Scientist: The target is the ferric siderophore reductase C-terminal domain-containing protein from Actinomycetospora.

Target sequence: MEPITAAEALVDVDTLGGFFVLAIGPVEGADPSWRPLGEFAGDVLDARIDAIAEQLGATRRVAGSLLGLSVSARVTGLVLGAAALHGLVPRLHDRLHWRPWAGGPAPLWLGEPEALAPDDGLGATAAAEIDRTLAPVLGAIRAQASVSDQVLRGNVASSVGGALRMILTDRPATGARALEVARSVVGNPPWEGLGEFGPEPAHPTGVGFRRRTCCLFYQVPGGGTCADCVLAS

Starting minibinder: MSEYEEKVERMIADMKKFLEHVKKNGTYTVEVLFFMYEMYMEIKALLKENPDDERGKEALKLFKEFMSLVGGGFFEYVLLNR

A model of the two together, with the target as the first chain:
């Protein structure tokens, strides 16, 4: 039996909606506005951070943390979705594109989907691909919004937890693999020590995640703590 | 359907999915809250450009319902001041 292609896997991941949405295929490549995700920096990044800060009544540092969480949720969603649903890790780090947008979730595009060889196992391969894909944009946020590396990496770990719980809810038959991959990702460099999965009886999936660092959301006017927050009682 | 209409319809479908997810799970995360905020802010911008678009009003209704479930003053601040 032939294995599912990376393109087929990501089409299925896209049907989860939300974080998992991705434009796929070469037709989008004709639009010159698409840029590699690693180039999301400079004035365009500053403008986005400023807009978020203004609209939420928050500092640039808080806005930067939230933007980093948003981008992280997109990348971890694609990686964890493909791994959980289909047992493969898509090559994103030099293939994923974004383009300027008016204020919604960032548009993402992947022209020629390709699967990575899982040399060290599915989870380790996923952890490394998340890192390679996010490192440039998180580095830019760190520099331009003064968000600590620990907050930014904690946001990535939390987004793995978020993606896992959505997958468990929407595709429960993949739950064992989804949990195994998610635990492996947060157990591999550079995500080690940023949080833990554990039982959460109040959640219908039974799975919770407790991060070690704050995402800074509590500093937004009217903000509270989230399910993963280190500050939650 | 135009690119504008497809984008709005997709965002509304995603908002419904997040609302259903919170209803089913009884909890939420900051990335869900922030994604909902991003969708609402884009639809709010579309309402300024297309004030008669009923889908923009539907999105606002979904956002308000989501806010009532999560109980956070964060989204009320966004609604009242933006």
């Amino acid at each position: 039996m032939e294995p599912i292609t990376a393109a087929e896997a990501l089409v299925d991941v896209d049907t989860l909606g939300g974080f998992f949405v991705l434009a796929i295929g070469p037709v989008e490549g004709a639009d010159p506005s698409w840029r590699p995700l690693g180039e999301f920096a400079g004035d365009v990044l500053d403008a986005r951070i400023d807009a978020i800060a203004e609209q939420l009544g928050a500092t640039r540092r808080v806005a930067g943390s939230l933007l980093g969480l948003s981008v992280s949720a997109r990348v971890t969603g694609l990686v964890l979705g493909a791994a959980a649903l289909h047992g493969l890790v898509p090559r994103l780090h030099d293939r994923l594109h974004w383009r300027p947008w008016a204020g919604g979730p960032a548009p993402l595009w992947l022209g020629e989907p390709e699967a990575l060889a899982p040399d060290d196992g599915l989870g380790a391969t996923a952890a490394a691909e998340i890192d390679r894909t996010l490192a440039p944009v998180l580095g830019a946020i760190r520099a331009q919004a003064s968000v600590s590396d620990q907050v930014l990496r904690g946001n990535v770990a939390s987004s793995v937890g978020g993606a896992l719980r959505m997958i468990l809810t929407d595709r429960p038959a993949t739950g064992a693999r989804a949990l195994e991959v998610a635990r492996s990702v947060v157990g591999n460099p550079p995500w080690e020590g940023l949080g833990e999965f554990g039982p959460e009886p109040a959640h219908p999936t039974g799975v919770g995640f407790r991060r070690r660092t704050c995402c800074l959301f509590y500093q937004v006017p009217g903000g509270g703590t989230c399910a993963d927050c280190v500050l939650a009682s | 359907m135009s690119e504008y209409e497809e984008k709005v319809e997709r965002m509304i479908a995603d908002m419904k999915k997040f609302l259903e997810h919170v209803k089913k799970n009884g909890t939420y995360t900051v990335e869900v809250l922030f994604f909902m905020y991003e969708m609402y802010m884009e639809i709010k911008a579309l309402l300024k450009e297309n004030p008669d678009d009923e889908r923009g009003k539907e999105a606002l209704k979904l956002f308000k319902e989501f806010m009532s479930l999560v109980g956070g003053g964060f989204f009320e601040y966004v609604l009242l001041n933006r």

Nothing here is measured in a lab; the structures and outcomes are all computed predictions.

What do the binder swaps Glu31Gln and Gly72Asn do? Glu31 rests on target Phe19 and Leu69, near Asp228, while Gly72 has no steady contact.

Colleague: Computed binding goes up, making this mutant the current lead. Gln31 keeps that packing, adds target Ala73 and hydrogen-bonds to Ser158 and Ser159; Asn72 only grazes Gly222. Replacing a repelled charge with a neutral amide probably helps, though neither swap is isolated.

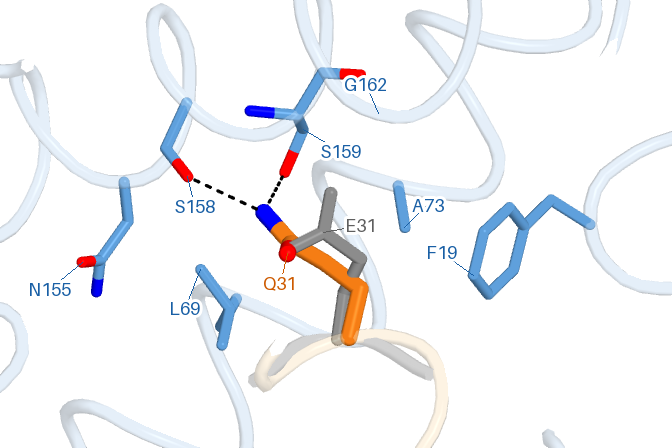
Glu31Gln near target Phe19, Ser158 and Ser159, with the old side chain gray, the new one orange and target residues blue. Only one of the repeated predictions is pictured each time, with dashes for its possible hydrogen bonds; the discussion ignores those that don't recur across predictions.

Scientist: What about Gln31Pro with Tyr77Asn? Gln31 holds those target serines, and Tyr77 now lies against target Pro221.

Colleague: Computed binding goes down, so both are discarded. Pro31 loses the serine bonds, and Asn77 finds no steady partner. Proline lacks a polar side chain and can strain a helix, making it the likelier cause.

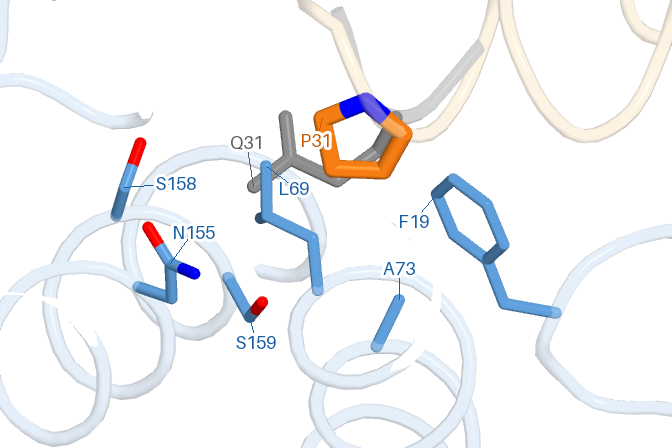
Gln31Pro beside target Leu69, Ser158 and Ser159.

Scientist: And Arg10Ile with Val30Lys? Arg10 touches target Val21, and Val30 nestles among target Leu69, Cys215, Phe217 and Cys226.

Colleague: Computed binding barely moves, and the current lead stays. Ile10 still touches Val21. Lys30 leaves Leu69 and Cys215 but reaches target Thr225 and bonds to Gly224's backbone, perhaps an even trade.

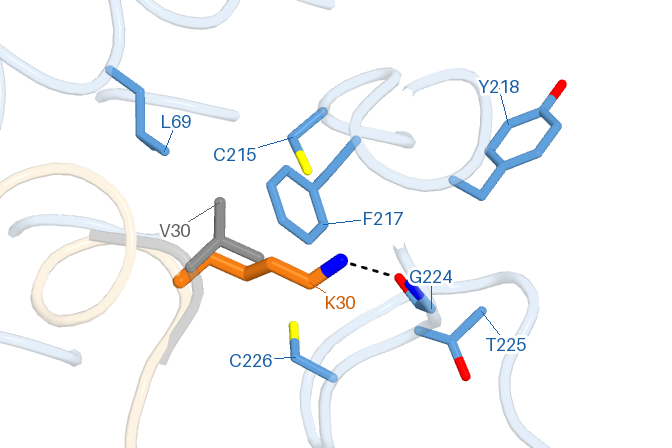
Val30Lys among target Phe217, Gly224 and Cys226.

Scientist: Next come His21Phe, Tyr77Asn and Arg82Asn. On the target, His21 contacts Met166 and Thr169, Tyr77 meets Pro221, and Arg82 hydrogen-bonds to Gln55.

Colleague: Up goes computed binding, and all three enter the current lead. Phe21 extends its packing to target Arg165. This time Asn77 bonds to the backbones of target Leu56 and Pro221, while Asn82 bonds to Gln55's. Broader packing and short amides reaching backbone could both contribute.

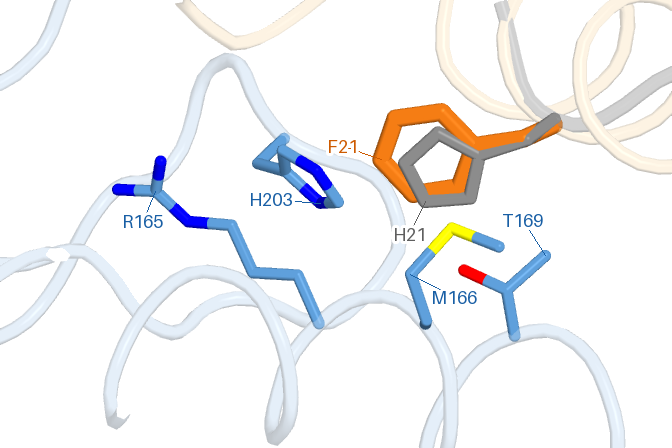
His21Phe against target Arg165, Met166 and Thr169.

Scientist: How about Leu33His and Asn81Leu? Leu33 leans on target Phe217; Asn81 skims target Glu54 through Gly57.

Colleague: Computed binding goes down sharply, and neither is kept. The binder shifts, both new residues lack steady contacts, and its Arg10 and Asp14 lose their holds on the target. Putting polar histidine against a greasy ring may be responsible, but Leu81 could share the blame.

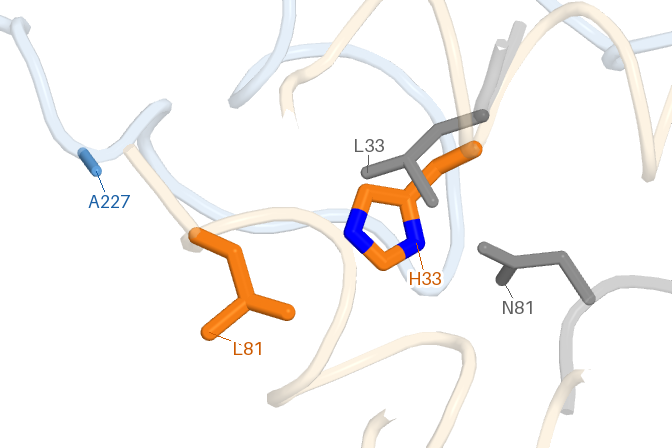
Asn81Leu and Leu33His near target Ala227, with the old binder laid onto the new pose.

Scientist: What happens with Ala13Arg and Asp14Ser? Ala13 has no regular partner, and binder Asp14 touches target Gly18, bonding to its backbone.

Colleague: This pair sends computed binding up and joins the current lead. Arg13 forms a salt bridge and a backbone hydrogen bond with target Asp14, and packs on Thr15. Ser14 preserves the Gly18 bond. A more positive first helix plausibly suits this acidic spot.

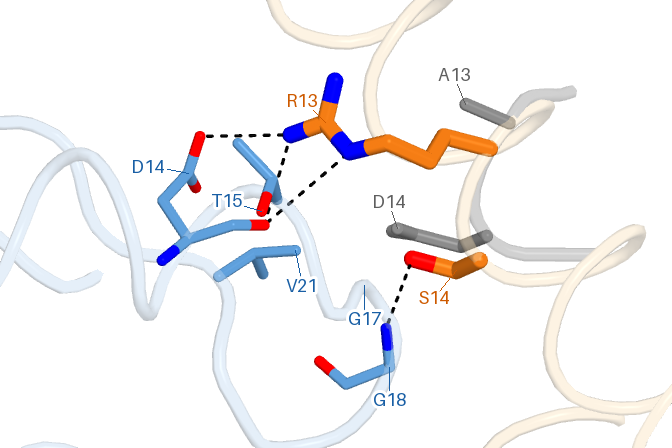
Asp14Ser and Ala13Arg near target Asp14, Thr15 and Gly18.

Scientist: Then Phe21Tyr, Met39Tyr and Glu42Leu? Phe21 covers target Arg165, Met166 and Thr169, Met39 touches target Pro105, and Glu42 touches Gly104.

Colleague: Computed binding holds steady, so none is adopted. Both tyrosines keep their predecessors' partners, and Leu42 moves to target Gly103. The added hydroxyls seem to find nothing to bond with.

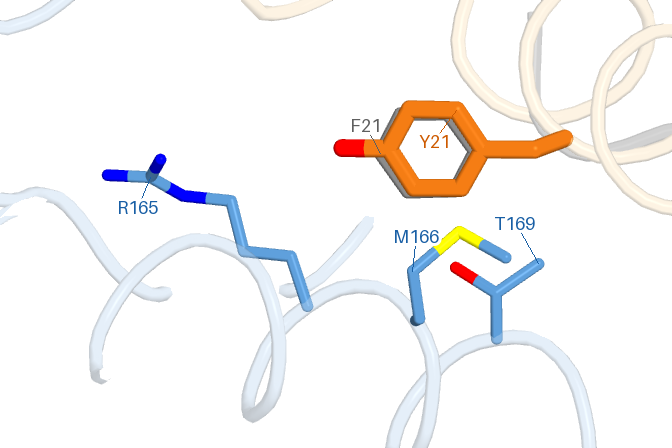
Phe21Tyr beside target Arg165, Met166 and Thr169.

Scientist: And Arg10Glu with Asn81Arg? Arg10 now bridges to target Asp14, touches Val21 and bonds to Leu22's backbone. Asn81 only brushes the target.

Colleague: There is no real change in computed binding, and the current lead stands. Glu10 retains just Val21, while Arg81 settles on target Leu56 and Gly57. That gain might offset the loss, or Arg10's bonds may be dispensable.

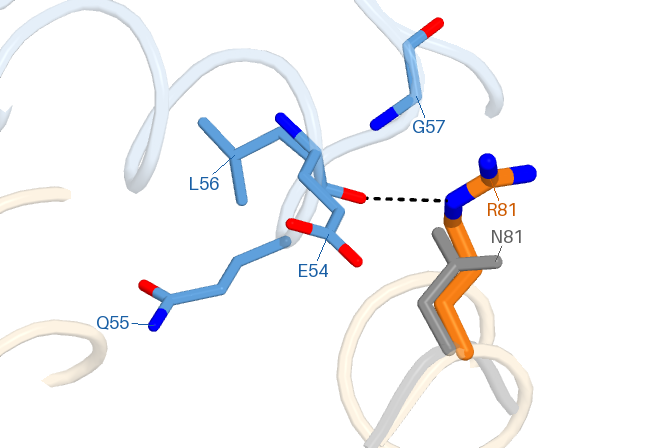
Asn81Arg near target Leu56 and Gly57.

Scientist: What of Glu3Gln, Phe21Arg and Met41Thr? Glu3 pairs with target Arg99, Phe21 covers the target's Met166 patch, and Met41 rests on target Gln55.

Colleague: Computed binding stays level, and these are left behind. Gln3 gives up its salt bridge. Arg21 keeps Met166, bridges to target Asp170 and bonds to Leu16's backbone, while Thr41 bonds to Gly104's. New polar contacts may balance what is lost.

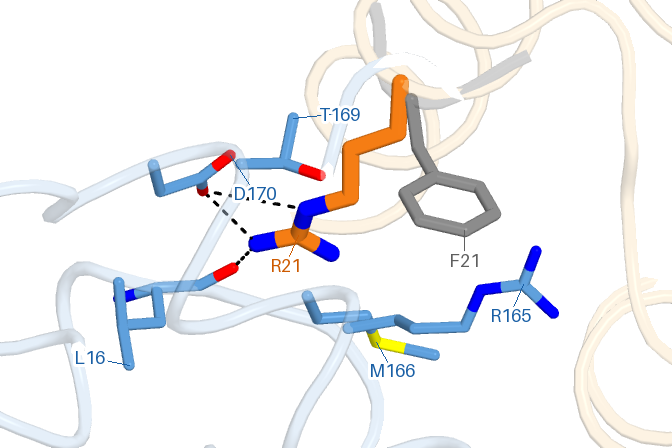
Phe21Arg near target Leu16, Met166 and Asp170.

Scientist: Consider Phe35Leu, Phe74Tyr and Asn77Ser. Phe35 contacts target Gly18, Phe19, Arg74 and Pro105. Phe74 packs against target Leu56, Phe217 and Val220, and Asn77 has its bonds to the target backbone.

Colleague: They take computed binding down and are dropped. Leu35 loses target Arg74, Tyr74 leaves the hydrophobic cluster for Pro221 and Gly222, and Ser77 loses steady contact. The cluster may disfavor a hydroxyl, but any of these losses could matter.

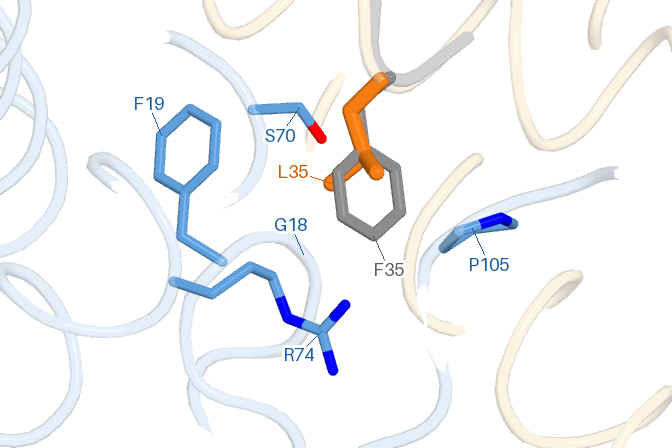
Phe35Leu among target Phe19, Arg74 and Pro105.

Scientist: Suppose Phe21Tyr is paired with Asn81Arg, changing the ring on target Met166 and the amide skimming target Gln55?

Colleague: Computed binding is much the same, so the current lead remains. Tyr21 packs as phenylalanine does, and Arg81 again reaches target Leu56 and Gly57, apparently adding little.

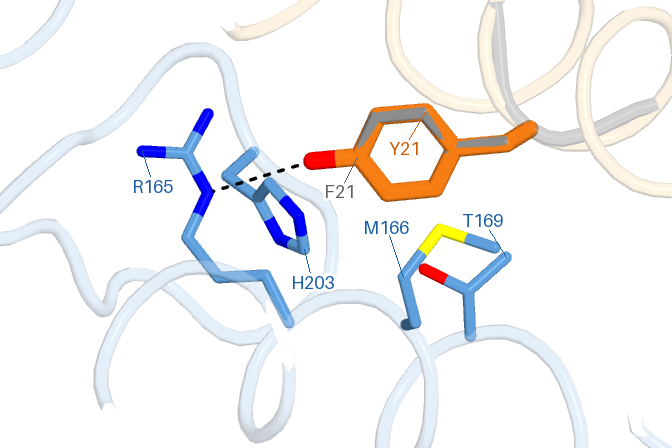
Phe21Tyr near target Arg165, Met166, Thr169 and His203.

Scientist: And Arg10Glu with Ala45Ile? Arg10 holds target Asp14, Val21 and Leu22, whereas Ala45 has no lasting contact.

Colleague: The pair leaves computed binding flat and isn't retained. Glu10 keeps only Val21, and Ile45 reaches target Ala102. Perhaps binder Arg13, which also pairs with target Asp14, makes Arg10 expendable.

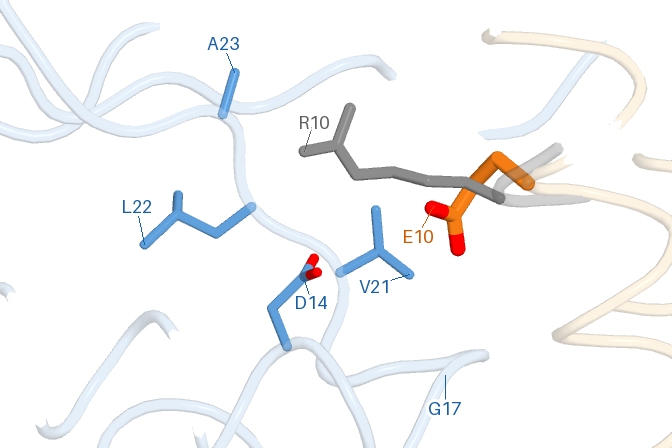
Arg10Glu near target Asp14, Val21 and Leu22.

Scientist: What if Ala45Ile comes with Asn77Glu? Ala45 sits clear, while Asn77 bonds to the backbones of target Leu56 and Pro221.

Colleague: Computed binding hardly differs, and the current lead is unchanged. Ile45 touches target Ala102 again. Glu77 loses the hydrogen bonds but still rests on Pro221, suggesting those bonds aren't essential.

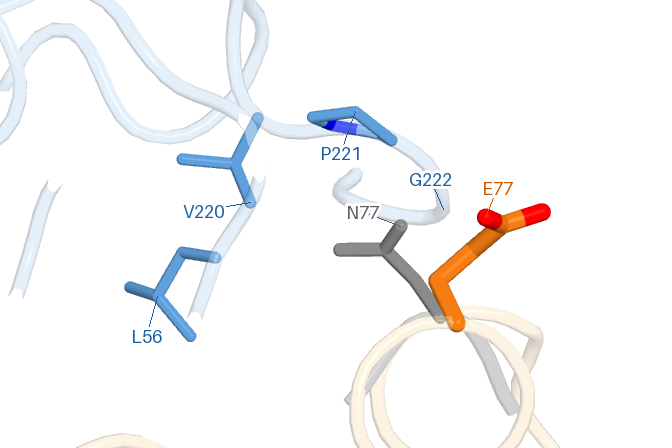
Asn77Glu beside target Leu56 and Pro221.

Scientist: How do Thr29Trp, Phe74Leu and Val78Glu fare? Thr29 grazes target Arg165, Phe74 occupies the target's hydrophobic cluster, and Val78 brushes target Gln55 and Leu56.

Colleague: Down goes computed binding, so none carries forward. Trp29 packs on target Gly162, Arg165 and Met166 and bonds to Asp228, while Glu78 hardly touches anything. Leu74 keeps target Phe217 but loses Leu56 and Val220. Both replacements of Phe74 shed that packing, which hints at its importance, though neither comes alone.

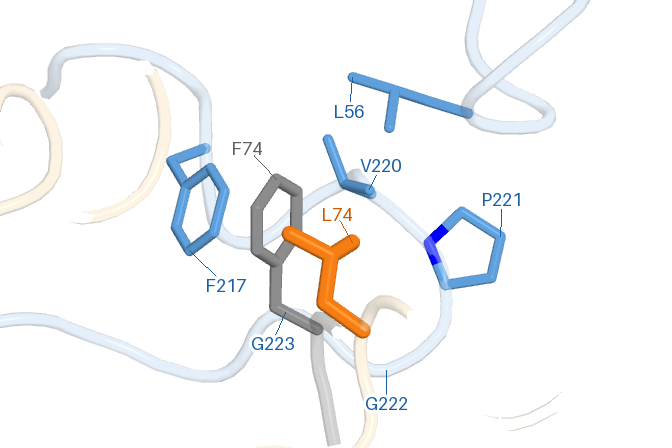
Phe74Leu among target Leu56, Phe217 and Val220.

Scientist: What about Thr27Asp and Met39Tyr? Thr27 lightly touches target His203 and Ala227, and Met39 lies on target Pro105.

Colleague: Computed binding shows no clear shift, and the current lead holds. Asp27 gains a salt bridge with target Arg165 and a hydrogen bond to His203, while Tyr39 stays on Pro105. The contacts don't explain why this brings no gain.

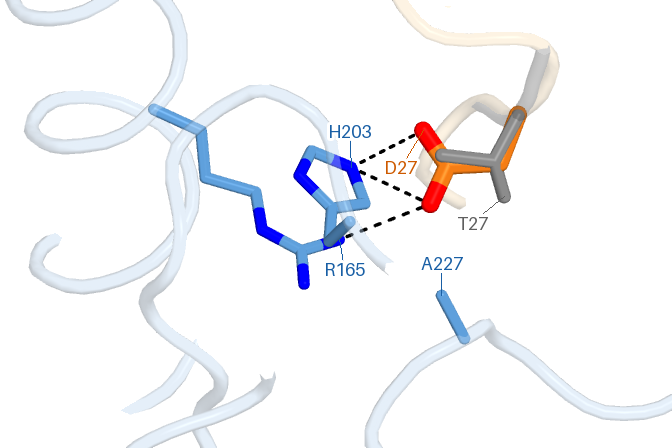
Thr27Asp near target Arg165 and His203.

Scientist: And Arg10Glu with Asn77Glu, changing the residues that bond to target Asp14 and Leu22, and to Leu56 and Pro221?

Colleague: Computed binding is essentially unmoved, and neither is taken up. The glutamates lose those bonds but still pack on target Val21 and Pro221, respectively. With no new contact to compensate, the bonds appear dispensable.

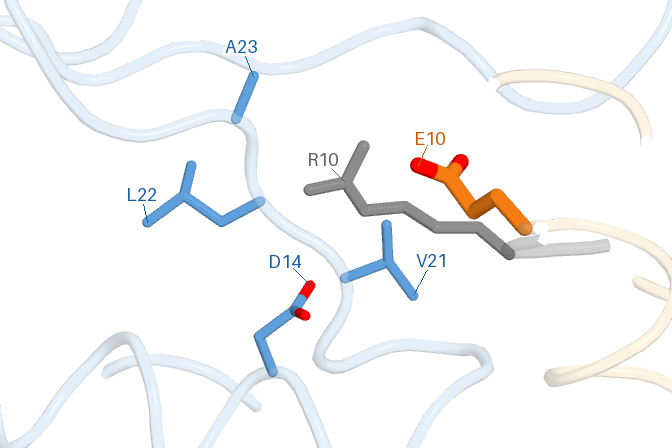
Arg10Glu beside target Asp14, Val21, Leu22 and Ala23.

Scientist: Which design comes out best overall?

Colleague: The current lead, carrying Ala13Arg, Asp14Ser, His21Phe, Glu31Gln, Gly72Asn, Tyr77Asn and Arg82Asn. Its computed binding is far above the start's, with a confidently predicted interface.

Final sequence: MSEYEEKVERMIRSMKKFLEFVKKNGTYTVQVLFFMYEMYMEIKALLKENPDDERGKEALKLFKEFMSLVGNGFFENVLLNN

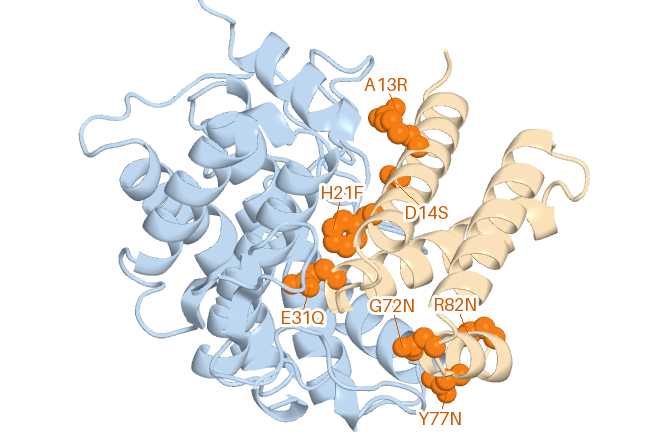
The final complex, with the target pale blue, the binder pale orange and side chains that differ from the start as orange spheres.

Scientist: So what does this target want from a binder?

Colleague: The predictions favor a hydrophobic center: binder Leu33 and Phe74 against target Phe217, Phe34 against Ile52 and Leu66, and Phe18 and Phe35 against Phe19. Around it, they favor a neutral amide at binder position 31 for target Ser158 and Ser159, arginine at 13 for target Asp14, and serine at 14 for Gly18's backbone. Position 21 accepts phenylalanine, tyrosine or arginine over target Met166, and positions 10, 39 and 45 look tolerant.

They argue against acid or proline at 31, histidine at 33, and replacing Phe74 with tyrosine or leucine. Because every mutant combines swaps, each of these preferences remains an inference.